The most distinctive residue of this site is a lysine on a loop of the target, placed so that both chains of an antibody can reach it at once. Its side chain is long and positively charged, so it can bond to acids and also lie against nonpolar groups. The target is a DUF1543 domain-containing protein from an Actinomycetes bacterium, and the binder is an antibody Fv, a heavy-chain variable domain paired with a light-chain one. Every structure and every verdict on binding below is computed by a prediction model; nothing has been measured in an assay.

Target sequence: MSKLYAVLLGGSGGPGRLSEDHETVFVVADTEKSARQQARAKWSGHGKGHVDALECLDVIDGHRVMLEGGAAPSQGVFISYNDEPFDEGND

Starting design: VH: EVQLVESGGGVVQPGGSLRLSCVASGFTFSDYSMNWVRQAPGKGLEWVAFVSFDGILKYYAESVRGRFTISRDDSKNTVFLQMDSLRPEDTAIYYCAKEYDSDDPFRTDDVLDHWGQGTLVTVSS VL: QSALTQPASVSGSPGQSITISCTGTTSPGRSFDPVSWYQQHPGKAPKAIIFDDDKLFSGISNRFSGSKFGNTASLTISGLQAEDEADYYCAAPASKFIQLFGGGTKVTVL

Here is the predicted structure of the unmutated complex.
Amino acid sequence: MSKLYAVLLGGSGGPGRLSEDHETVFVVADTEKSARQQARAKWSGHGKGHVDALECLDVIDGHRVMLEGGAAPSQGVFISYNDEPFDEGND
Amino acid sequence: EVQLVESGGGVVQPGGSLRLSCVASGFTFSDYSMNWVRQAPGKGLEWVAFVSFDGILKYYAESVRGRFTISRDDSKNTVFLQMDSLRPEDTAIYYCAKEYDSDDPFRTDDVLDHWGQGTLVTVSS
Amino acid sequence: QSALTQPASVSGSPGQSITISCTGTTSPGRSFDPVSWYQQHPGKAPKAIIFDDDKLFSGISNRFSGSKFGNTASLTISGLQAEDEADYYCAAPASKFIQLFGGGTKVTVL
């Protein structure tokens, strides 16, 4: 059964940066393994992203999350924290 | 013992098509992502295509995007490479390779731990 | 995006140690992208020897060792033997699931 996952990704901040970048992405997957791999496909930073944390969003504030198929917007939801004006692809 | 056996190579004219197959044994095929890597005569290795273990994700080298299609059929333990609009520069030995699956979720290892013997594709004008 | 740069050739005498470099342009000073190494004898398929920067595959001689510092990975062959004469390739992920191979290094045993 497909479930909604929130996945925190980390990875390279690009040339000349010592600090790691982070992104939160959302995926629908049947398993945690598939969720991790699909989330890594959404990494927008340098190189290969890795999974820092993963949470299945089954019940939120006493409400069960239900999934229904539909057309997605042209771009998804991005959450990024960055102090450097030269960060790649996070906005 | 892990084995990967490629087939389907041959000689074709520019603009022609070929379908490569790679039959896998000795491991649970559906647990592993698969890759094609090619090597032109006297040249180095060039990654060509990737298909994820669940078949959802597919990636291609820019040099083949739009012309090649990777697919898998887990009921036959087989990965395929459909090659259309072939060019002389596609001439190479094509290897099928299995990804090593690490248990460490924070260091996803893309190393290709087992390779087939390859199948030769010659695109001759 | 980036290329992995290897020397075209390296040579050594039997019993010596040699080192093959592999330099990328990702994450100077730190790298989250693991490097792997492959050995290829003439007419044969490549064989994986090192993964995750410095880990040997089962059945690979401990004369092979890997390391990485900054954006440069290194493969060292100690106690060089005639059968080590082969081509060696480094590899690393580029973007998402896209792989890059270095140009390869021909090792000659003198």
């Amino acid at each position: 059964m497909s479930k909604l996952y929130a996945v925190l990704l980390g990875g390279s901040g690009g040339p000349g940066r010592l600090s790691e970048d982070h992104e939160t992405v959302f995926v629908v997957a049947d398993t945690e393994k598939s969720a991790r791999q699909q989330a890594r496909a959404k990494w927008s930073g340098h190189g290969k992203g890795h999974v820092d944390a993963l949470e299945c969003l089954d019940v939120i504030d006493g409400h069960r999350v239900m999934l229904e198929g539909g057309a997605a917007p042209s771009q998804g939801v991005f959450i990024s924290y960055n102090d450097e004006p030269f960060d790649e692809g996070n906005d | 013992e892990v084995q990967l056996v490629e087939s389907g190579g041959g000689v074709v004219q520019p603009g022609g098509s070929l379908r490569l197959s790679c039959v896998a044994s000795g491991f649970t095929f559906s647990d592993y992502s698969m890759n094609w890597v090619r090597q032109a005569p006297g040249k180095g290795l060039e990654w060509v295509a990737f298909v994820s273990f669940d078949g959802i994700l597919k990636y291609y080298a820019e040099s083949v995007r739009g012309r090649f299609t990777i697919s898998r059929d887990d009921s036959k333990n087989t990965v395929f490479l459909q090659m259309d609009s072939l060019r002389p520069e596609d001439t190479a030995i094509y290897y099928c390779a299995k990804e090593y699956d690490s248990d460490d979720p924070f260091r996803t290892d893309d190393v290709l731990d087992h390779w087939g013997q390859g199948t030769l594709v010659t695109v001759s004008s | 995006q980036s290329a992995l740069t290897q020397p075209a050739s390296v040579s050594g005498s039997p019993g010596q140690s040699i080192t093959i470099s592999c330099t990328g342009t990702t994450s100077p000073g730190r790298s989250f992208d693991p490097v792997s190494w492959y050995q290829q004898h003439p007419g044969k398929a490549p064989k994986a020897i090192i993964f995750d920067d410095d880990k040997l595959f089962s059945g690979i001689s401990n004369r092979f060792s890997g390391s990485k510092f900054g954006n440069t990975a290194s493969l060292t062959i100690s106690g060089l033997q005639a059968e080590d004469e082969a081509d060696y390739y480094c590899a690393a992920p580029a973007s998402k699931f896209i792989q890059l191979f270095g140009g390869g290094t021909k090792v000659t045993v003198l």

Residues are numbered sequentially along each chain, not by an antibody numbering scheme. The lysine is K48 of the target. In the starting design, heavy-chain D110 forms a salt bridge with it, light-chain D33 hydrogen-bonds to its backbone, and heavy-chain T108 and light-chain P93 rest against it. Beside it runs a target helix carrying K33, S34, Q37, Q38, R40 and A41. Heavy-chain F53, I56 and L57 cover that helix together with light-chain F97, while the backbone of heavy-chain D31 hydrogen-bonds to K33. The site is therefore strongly basic, with nonpolar patches between the charges. Each design below changes one or two residues of the working design, the best found up to that point.

The first design carries the light-chain mutation D33E, in CDR-L1. Its predicted binding is unchanged relative to the working design, which stays as it is. D33 hydrogen-bonds to the backbone of K48; E33 only grazes G47 and K48. Nearby, light-chain R30 settles against S12, while the S27 hydrogen bond to S12 disappears. The acid is kept but is one carbon longer, which may be why the local contacts shift without a clear net effect.

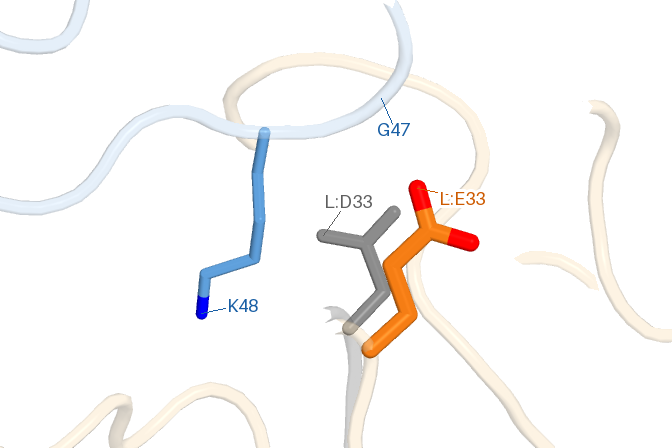
Light-chain D33E near target residues G47 and K48, with the old side chain in gray, the new one in orange and the target in blue. Here and below, any dashes link polar atoms that lie close in one sampled model; the text counts only contacts that most of the models share.

The next design pairs heavy-chain D31N, in CDR-H1, with heavy-chain D110P, in CDR-H3. With D31N + D110P in place, binding to the target is predicted to be weaker than for the working design, so neither mutation is kept. Beforehand, the backbone of D31 hydrogen-bonds to K33 and the side chain of D110 forms a salt bridge with K48. The model can't place either replacement reliably. Both mutations remove a negative charge near a target lysine, a likely reason for the loss, though the pair can't say which matters more.

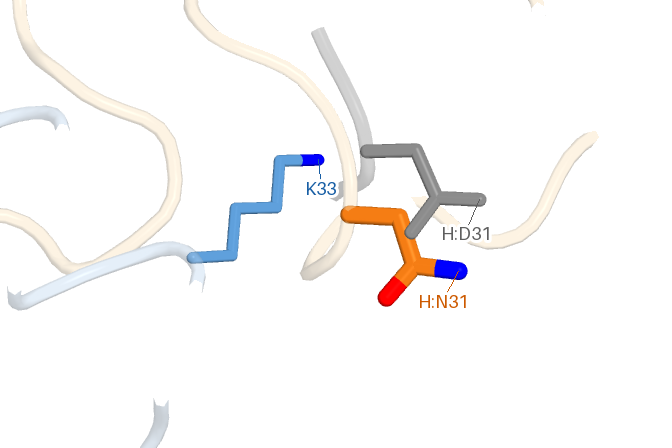
Heavy-chain D31N, one of the two mutations in this design, beside target residue K33.

Here heavy-chain S52F, in CDR-H2, is combined with light-chain S95E, in CDR-L3. The predicted change in binding for S52F + S95E is a decrease, and a large one; the working design stands. Before the change, both serines make only light contact with the target, S52 with Q37 and S95 with G47. Afterwards neither new side chain has a dependable position. Phenylalanine is far larger than serine, so crowding against the helix is a plausible cause, but S95E may share the blame.

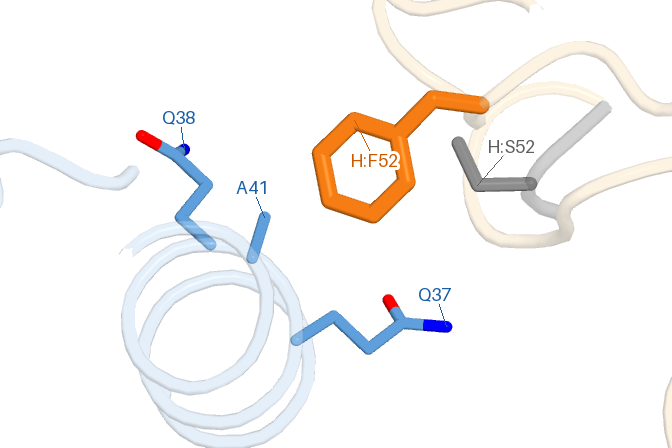
Heavy-chain S52F and the helix residues Q37, Q38 and A41 of the target.

This design joins heavy-chain S33N, in CDR-H1, to heavy-chain D109Y, in CDR-H3. With S33N + D109Y, the binder is predicted to bind the target more readily, and both mutations enter the working design. S33 merely brushes Q37, whereas N33 hydrogen-bonds to it. Y109 touches K48 as lightly as D109 did. Elsewhere in CDR-H3, the backbone of P105 now hydrogen-bonds to R36 and F106 lies against R36, while light-chain S27 loses its bond to S12. The amide of asparagine suits the polar side chain of Q37, a probable part of the gain, but the two mutations aren't separated here.

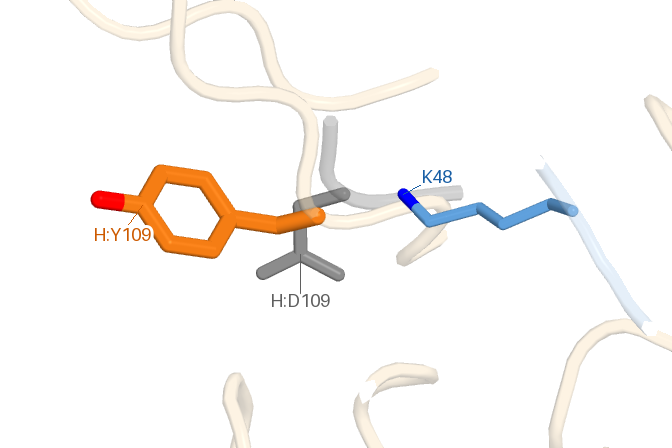
Heavy-chain D109Y, one of the two mutations in this design, near target residue K48.

The following design makes heavy-chain F53L, in CDR-H2, and light-chain T26E, in CDR-L1. Seemingly, the predicted affinity of F53L + T26E for the target is the same as that of the working design, which is left unchanged. F53 sits against K33, S34 and Q37, and L53 covers the same three residues. Around it, heavy-chain D54 gains a hydrogen bond to Q38 and L57 reaches Q38, while F106 leaves R36. T26 has only a faint contact with H46, and E26 has no lasting one. Leucine is also nonpolar, which probably lets it stand in for phenylalanine.

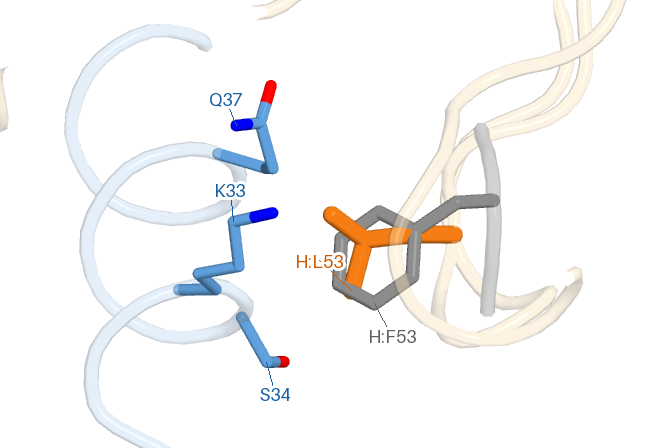
Heavy-chain F53L against target residues K33, S34 and Q37.

A single light-chain mutation, P28I in CDR-L1, defines this design. Its predicted binding is unchanged relative to the working design, and P28 is retained. The proline rests against P15 of the target, and isoleucine has no steady contact there. Since the contact goes without a visible cost, it seems to contribute little to predicted binding.

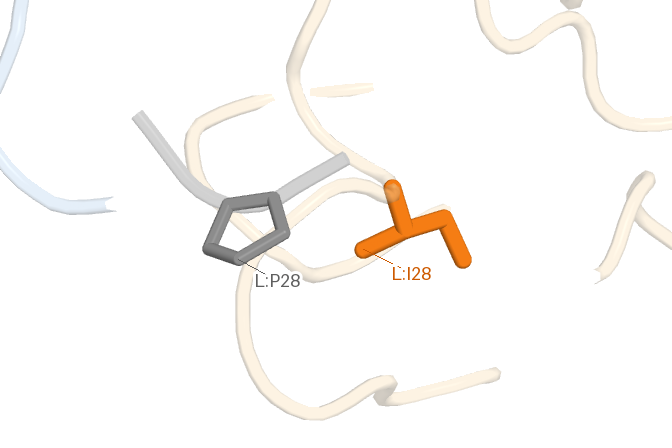
Light-chain P28I, with the old binder laid onto the new pose; no target residue is close enough to be drawn.

Heavy-chain D31I and light-chain F97V are tried together, in CDR-H1 and CDR-L3. With D31I + F97V in place, binding is predicted to be weaker than for the working design, and both original residues remain. In the working design, D31 bonds to K33 through its backbone, and F97 spreads over Q37, R40 and A41. Neither new residue is placed with any certainty. Valine is smaller than phenylalanine and would be expected to cover less of the helix; isoleucine removes the charge near K33. The loss can't be divided between them.

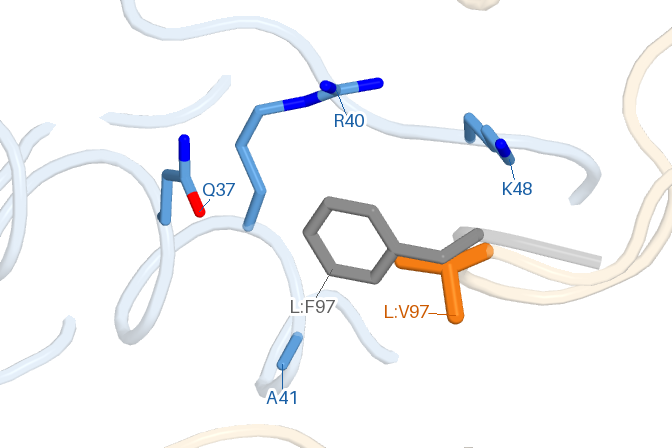
Light-chain F97V near target residues Q37, R40, A41 and K48.

Two heavy-chain mutations come next: N33S, in CDR-H1, and F53Y, in CDR-H2. The predicted change in binding for N33S + F53Y is a large decrease, and the working design is unaltered. N33 hydrogen-bonds to Q37, and N33S restores the serine of the starting design. F53 covers K33, S34 and Q37. After the change, the model is unsure where either side chain lies. Serine's shorter side chain may give up the link to Q37, but this pair alone can't show whether position 33 or position 53 drives the fall.

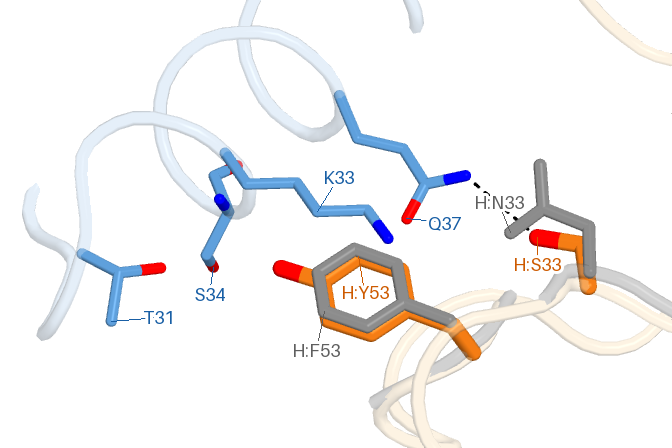
Heavy-chain N33S and F53Y beside target residues T31, K33, S34 and Q37.

Light-chain F32E, in CDR-L1, is tested by itself. With F32E, the binder is predicted to bind the target about as before, so F32 stays. F32 lies against E20 of the target; E32 instead makes slight contact with S12 and K48. On the heavy chain, F106 gains contact with A53. Replacing a large aromatic ring with an acid is a drastic change, so the lack of effect suggests that F32 adds little to predicted binding here.

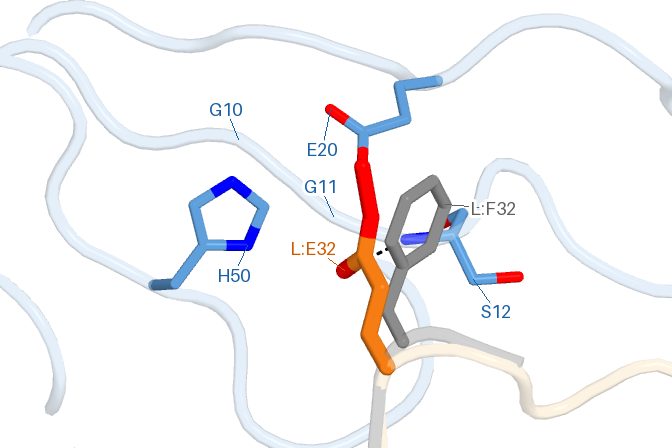
Light-chain F32E in the region of target residues G10, G11, S12, E20 and H50.

Heavy-chain F53Y now appears alone, in CDR-H2. Seemingly, its predicted affinity for the target is much lower than that of the working design, and F53 is kept. The phenylalanine sits against K33, S34 and Q37, and the tyrosine has no position that the model trusts. The two side chains differ only by a hydroxyl, so the added polar group is the likely problem, in keeping with leucine's easy acceptance at this position. F53Y is therefore enough for a large predicted loss without N33S.

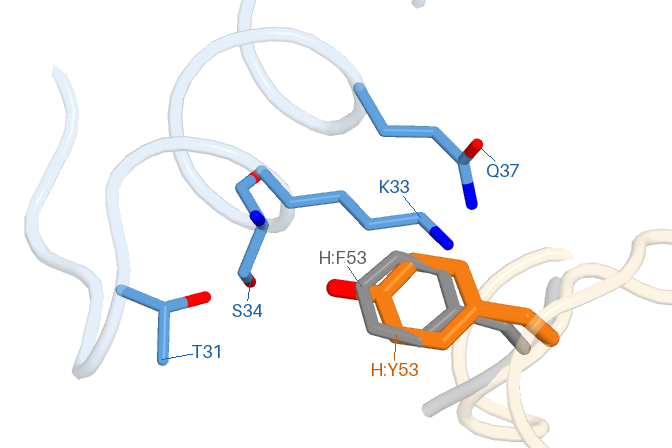
Heavy-chain F53Y, as a single mutation, with target residues T31, K33, S34 and Q37.

This design combines heavy-chain I56T, in CDR-H2, with light-chain F97H, in CDR-L3. Predicted binding is much weakened relative to the working design, which carries on unmodified. I56 covers Q38, and F97 covers Q37, R40 and A41; neither replacement is confidently placed. Both mutations put a more polar side chain where a nonpolar one meets the helix, a reasonable explanation for the loss. Their separate shares remain unknown.

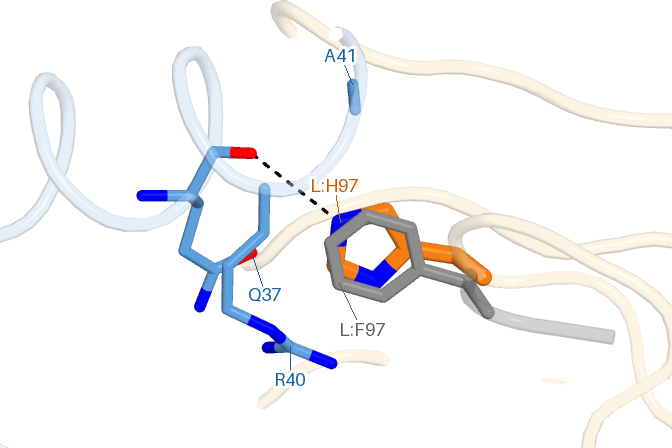
Light-chain F97H facing target residues Q37, R40 and A41.

Heavy-chain S52Y, in CDR-H2, is paired with light-chain F32L, in CDR-L1. With S52Y + F32L in place, binding is predicted to be far weaker than for the working design, and both mutations are dropped. S52 has only a marginal contact with Q37, while F32 lies against E20. The model settles on no clear position for Y52 or L32. Tyrosine is much bulkier than serine, so crowding at position 52 is again a fair inference. F32 tolerates glutamate, which makes F32L a less obvious culprit but doesn't clear it.

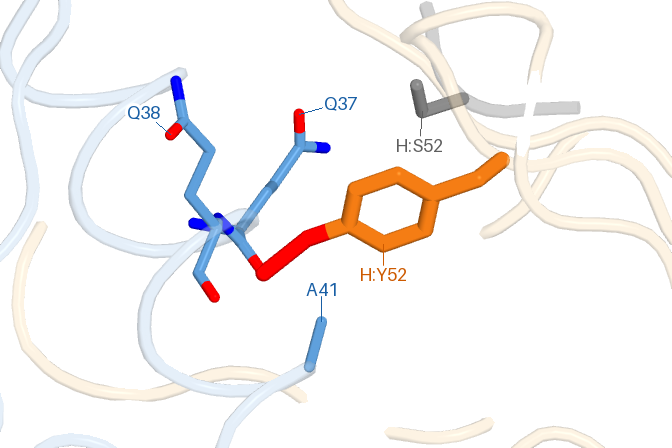
Heavy-chain S52Y beside target residues Q37, Q38 and A41.

Two light-chain mutations, S27N in CDR-L1 and P93M in CDR-L3, make up this design. The predicted change in binding for S27N + P93M is none, and the working design remains in force. S27 has light contact with S12 and H46, which N27 doesn't hold. At position 93, methionine rests against K48 just as proline does, and light-chain K96 gains contact with W43. Both side chains at 93 are nonpolar and can lie along the lysine, which may explain why the exchange is neutral.

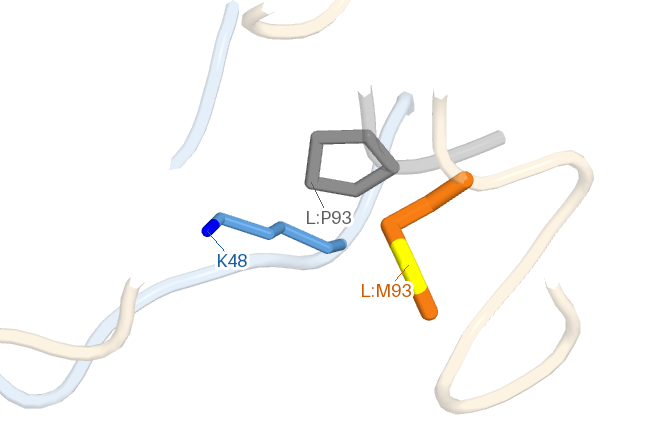
Light-chain P93M against target residue K48.

The light chain changes at two positions here: P34E, in CDR-L1, and P93V, in CDR-L3. With P34E + P93V, the binder is predicted to bind the target more readily, and both mutations join the working design. P34 rests against K48, whereas E34 forms a salt bridge with it. V93 keeps the nonpolar contact with K48 that P93 had. The new negative charge beside a lysine is the likelier source of the gain, but no design here tests either mutation alone.

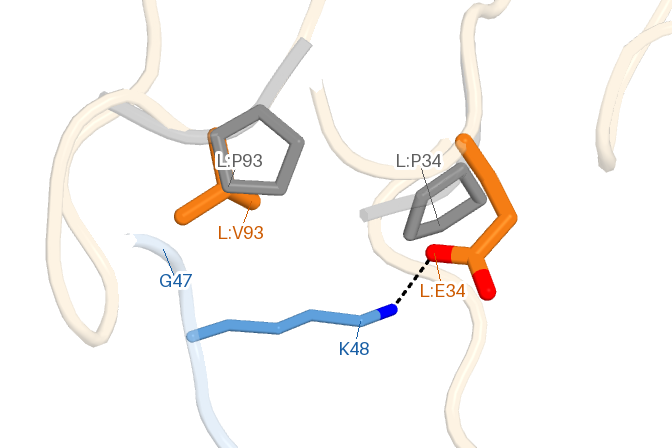
Light-chain P34E and P93V around target residues G47 and K48.

Heavy-chain N33D, in CDR-H1, is joined with light-chain G29F, in CDR-L1. Seemingly, the predicted affinity of N33D + G29F is the same as that of the working design, and neither is adopted. Heavy-chain D33 hydrogen-bonds to Q37 as N33 does. G29 grazes L18, and F29 finds no stable contact. Meanwhile, heavy-chain T108 hydrogen-bonds to R40 and light-chain F32 lies against E20. Both asparagine and aspartate are polar enough to bond with Q37, a simple reason for the even result.

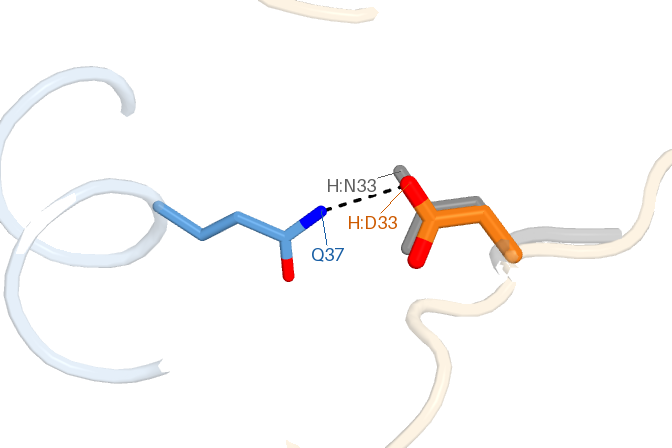
Heavy-chain N33D with target residue Q37.

Heavy-chain Y109A, in CDR-H3, and light-chain G29A, in CDR-L1, form this design. Predicted binding is unchanged relative to the working design, so Y109 and G29 both stay. Y109 makes only slight contact with K48, and A109 makes none that lasts. G29 skims L18, while A29 skims S12 and G14. With so little contact to lose, a neutral result is unsurprising.

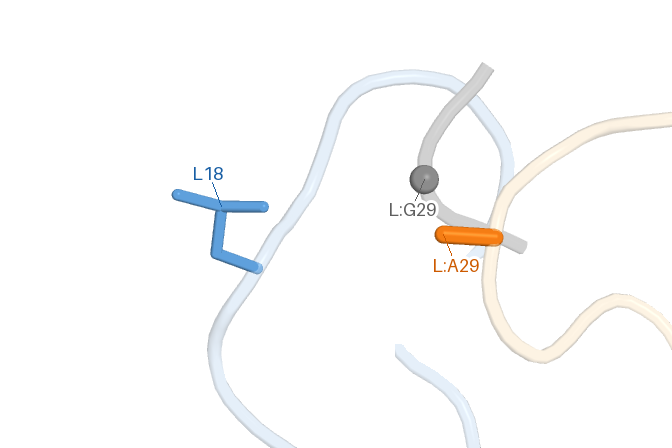
Light-chain G29A near target residue L18.

The heavy-chain mutation L112F, in CDR-H3, is made on its own. With L112F in place, binding is predicted to be stronger than for the working design, and F112 is carried forward. Neither L112 nor F112 has a steady contact with the target. Elsewhere, T108 exchanges its packing against R40 for a hydrogen bond to the same residue, and light-chain K96 gains a hydrogen bond to the backbone of W43. The larger aromatic ring may act indirectly, by supporting the loop, but the contacts don't establish this.

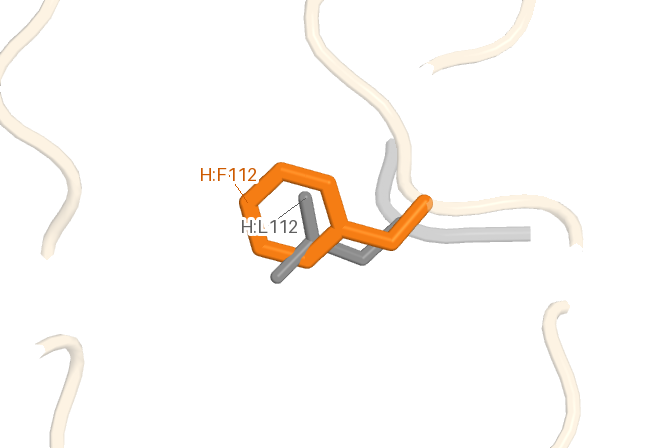
Heavy-chain L112F, with no target residue close enough to be drawn.

Light-chain G29L, in CDR-L1, is a single mutation. The predicted change in binding is none, and G29 stays. Neither residue touches the target steadily. Light-chain R30 gains hydrogen bonds to the backbones of G14 and R17, and F32 reaches G11. Against that, heavy-chain F106 leaves D52 and A53, and light-chain D33 loses its hydrogen bond to the backbone of K48. These gains and losses may offset one another.

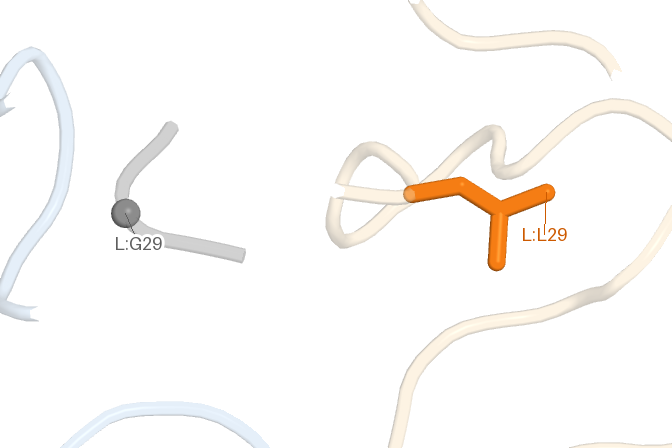
Light-chain G29L, with the old binder laid onto the new pose; no target residue is close enough to be drawn.

The best design is thus the working design with F112 in place. It differs from the start by heavy-chain S33N + D109Y + L112F and light-chain P34E + P93V, and is predicted to bind far better. The model is moderately confident of its interface.

Final design: VH: EVQLVESGGGVVQPGGSLRLSCVASGFTFSDYNMNWVRQAPGKGLEWVAFVSFDGILKYYAESVRGRFTISRDDSKNTVFLQMDSLRPEDTAIYYCAKEYDSDDPFRTYDVFDHWGQGTLVTVSS VL: QSALTQPASVSGSPGQSITISCTGTTSPGRSFDEVSWYQQHPGKAPKAIIFDDDKLFSGISNRFSGSKFGNTASLTISGLQAEDEADYYCAAVASKFIQLFGGGTKVTVL

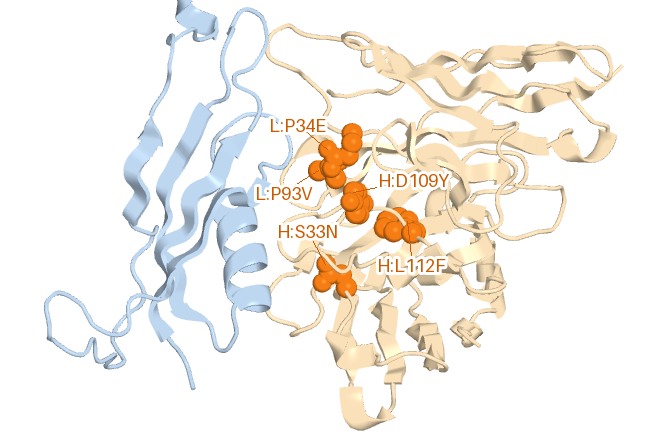
The whole final complex, with the target in pale blue, the binder in pale orange and the side chains that differ from the start as orange spheres.

What the predictions favor at this target is, first, acid near its basic residues. In the final design, heavy-chain D110 forms salt bridges with R40 and K48, light-chain E34 bonds to K48, and heavy-chain D101 pairs with K33. Both designs that replace heavy-chain D31 are predicted to be weaker, although each carries a second mutation, and D31 itself reaches K33 through its backbone.

Second, the helix wants nonpolar cover. At heavy-chain position 53, phenylalanine and leucine serve, while tyrosine alone brings a large predicted loss. Light-chain F97 and heavy-chain I56 look worth keeping, though their replacements were tested only in pairs. Light-chain position 93 accepts proline, methionine or valine against K48.

Third, heavy-chain position 33 favors a polar side chain that can reach Q37, asparagine or aspartate. Heavy-chain position 52 is best left small: both aromatic replacements coincide with large predicted losses, again in paired designs. Phenylalanine at heavy-chain position 112 helps without touching the target, a reminder that not every useful residue lies at the interface. By contrast, light-chain positions 28 and 29 tolerate change with little predicted effect, so effort is better spent on the helix and on K48.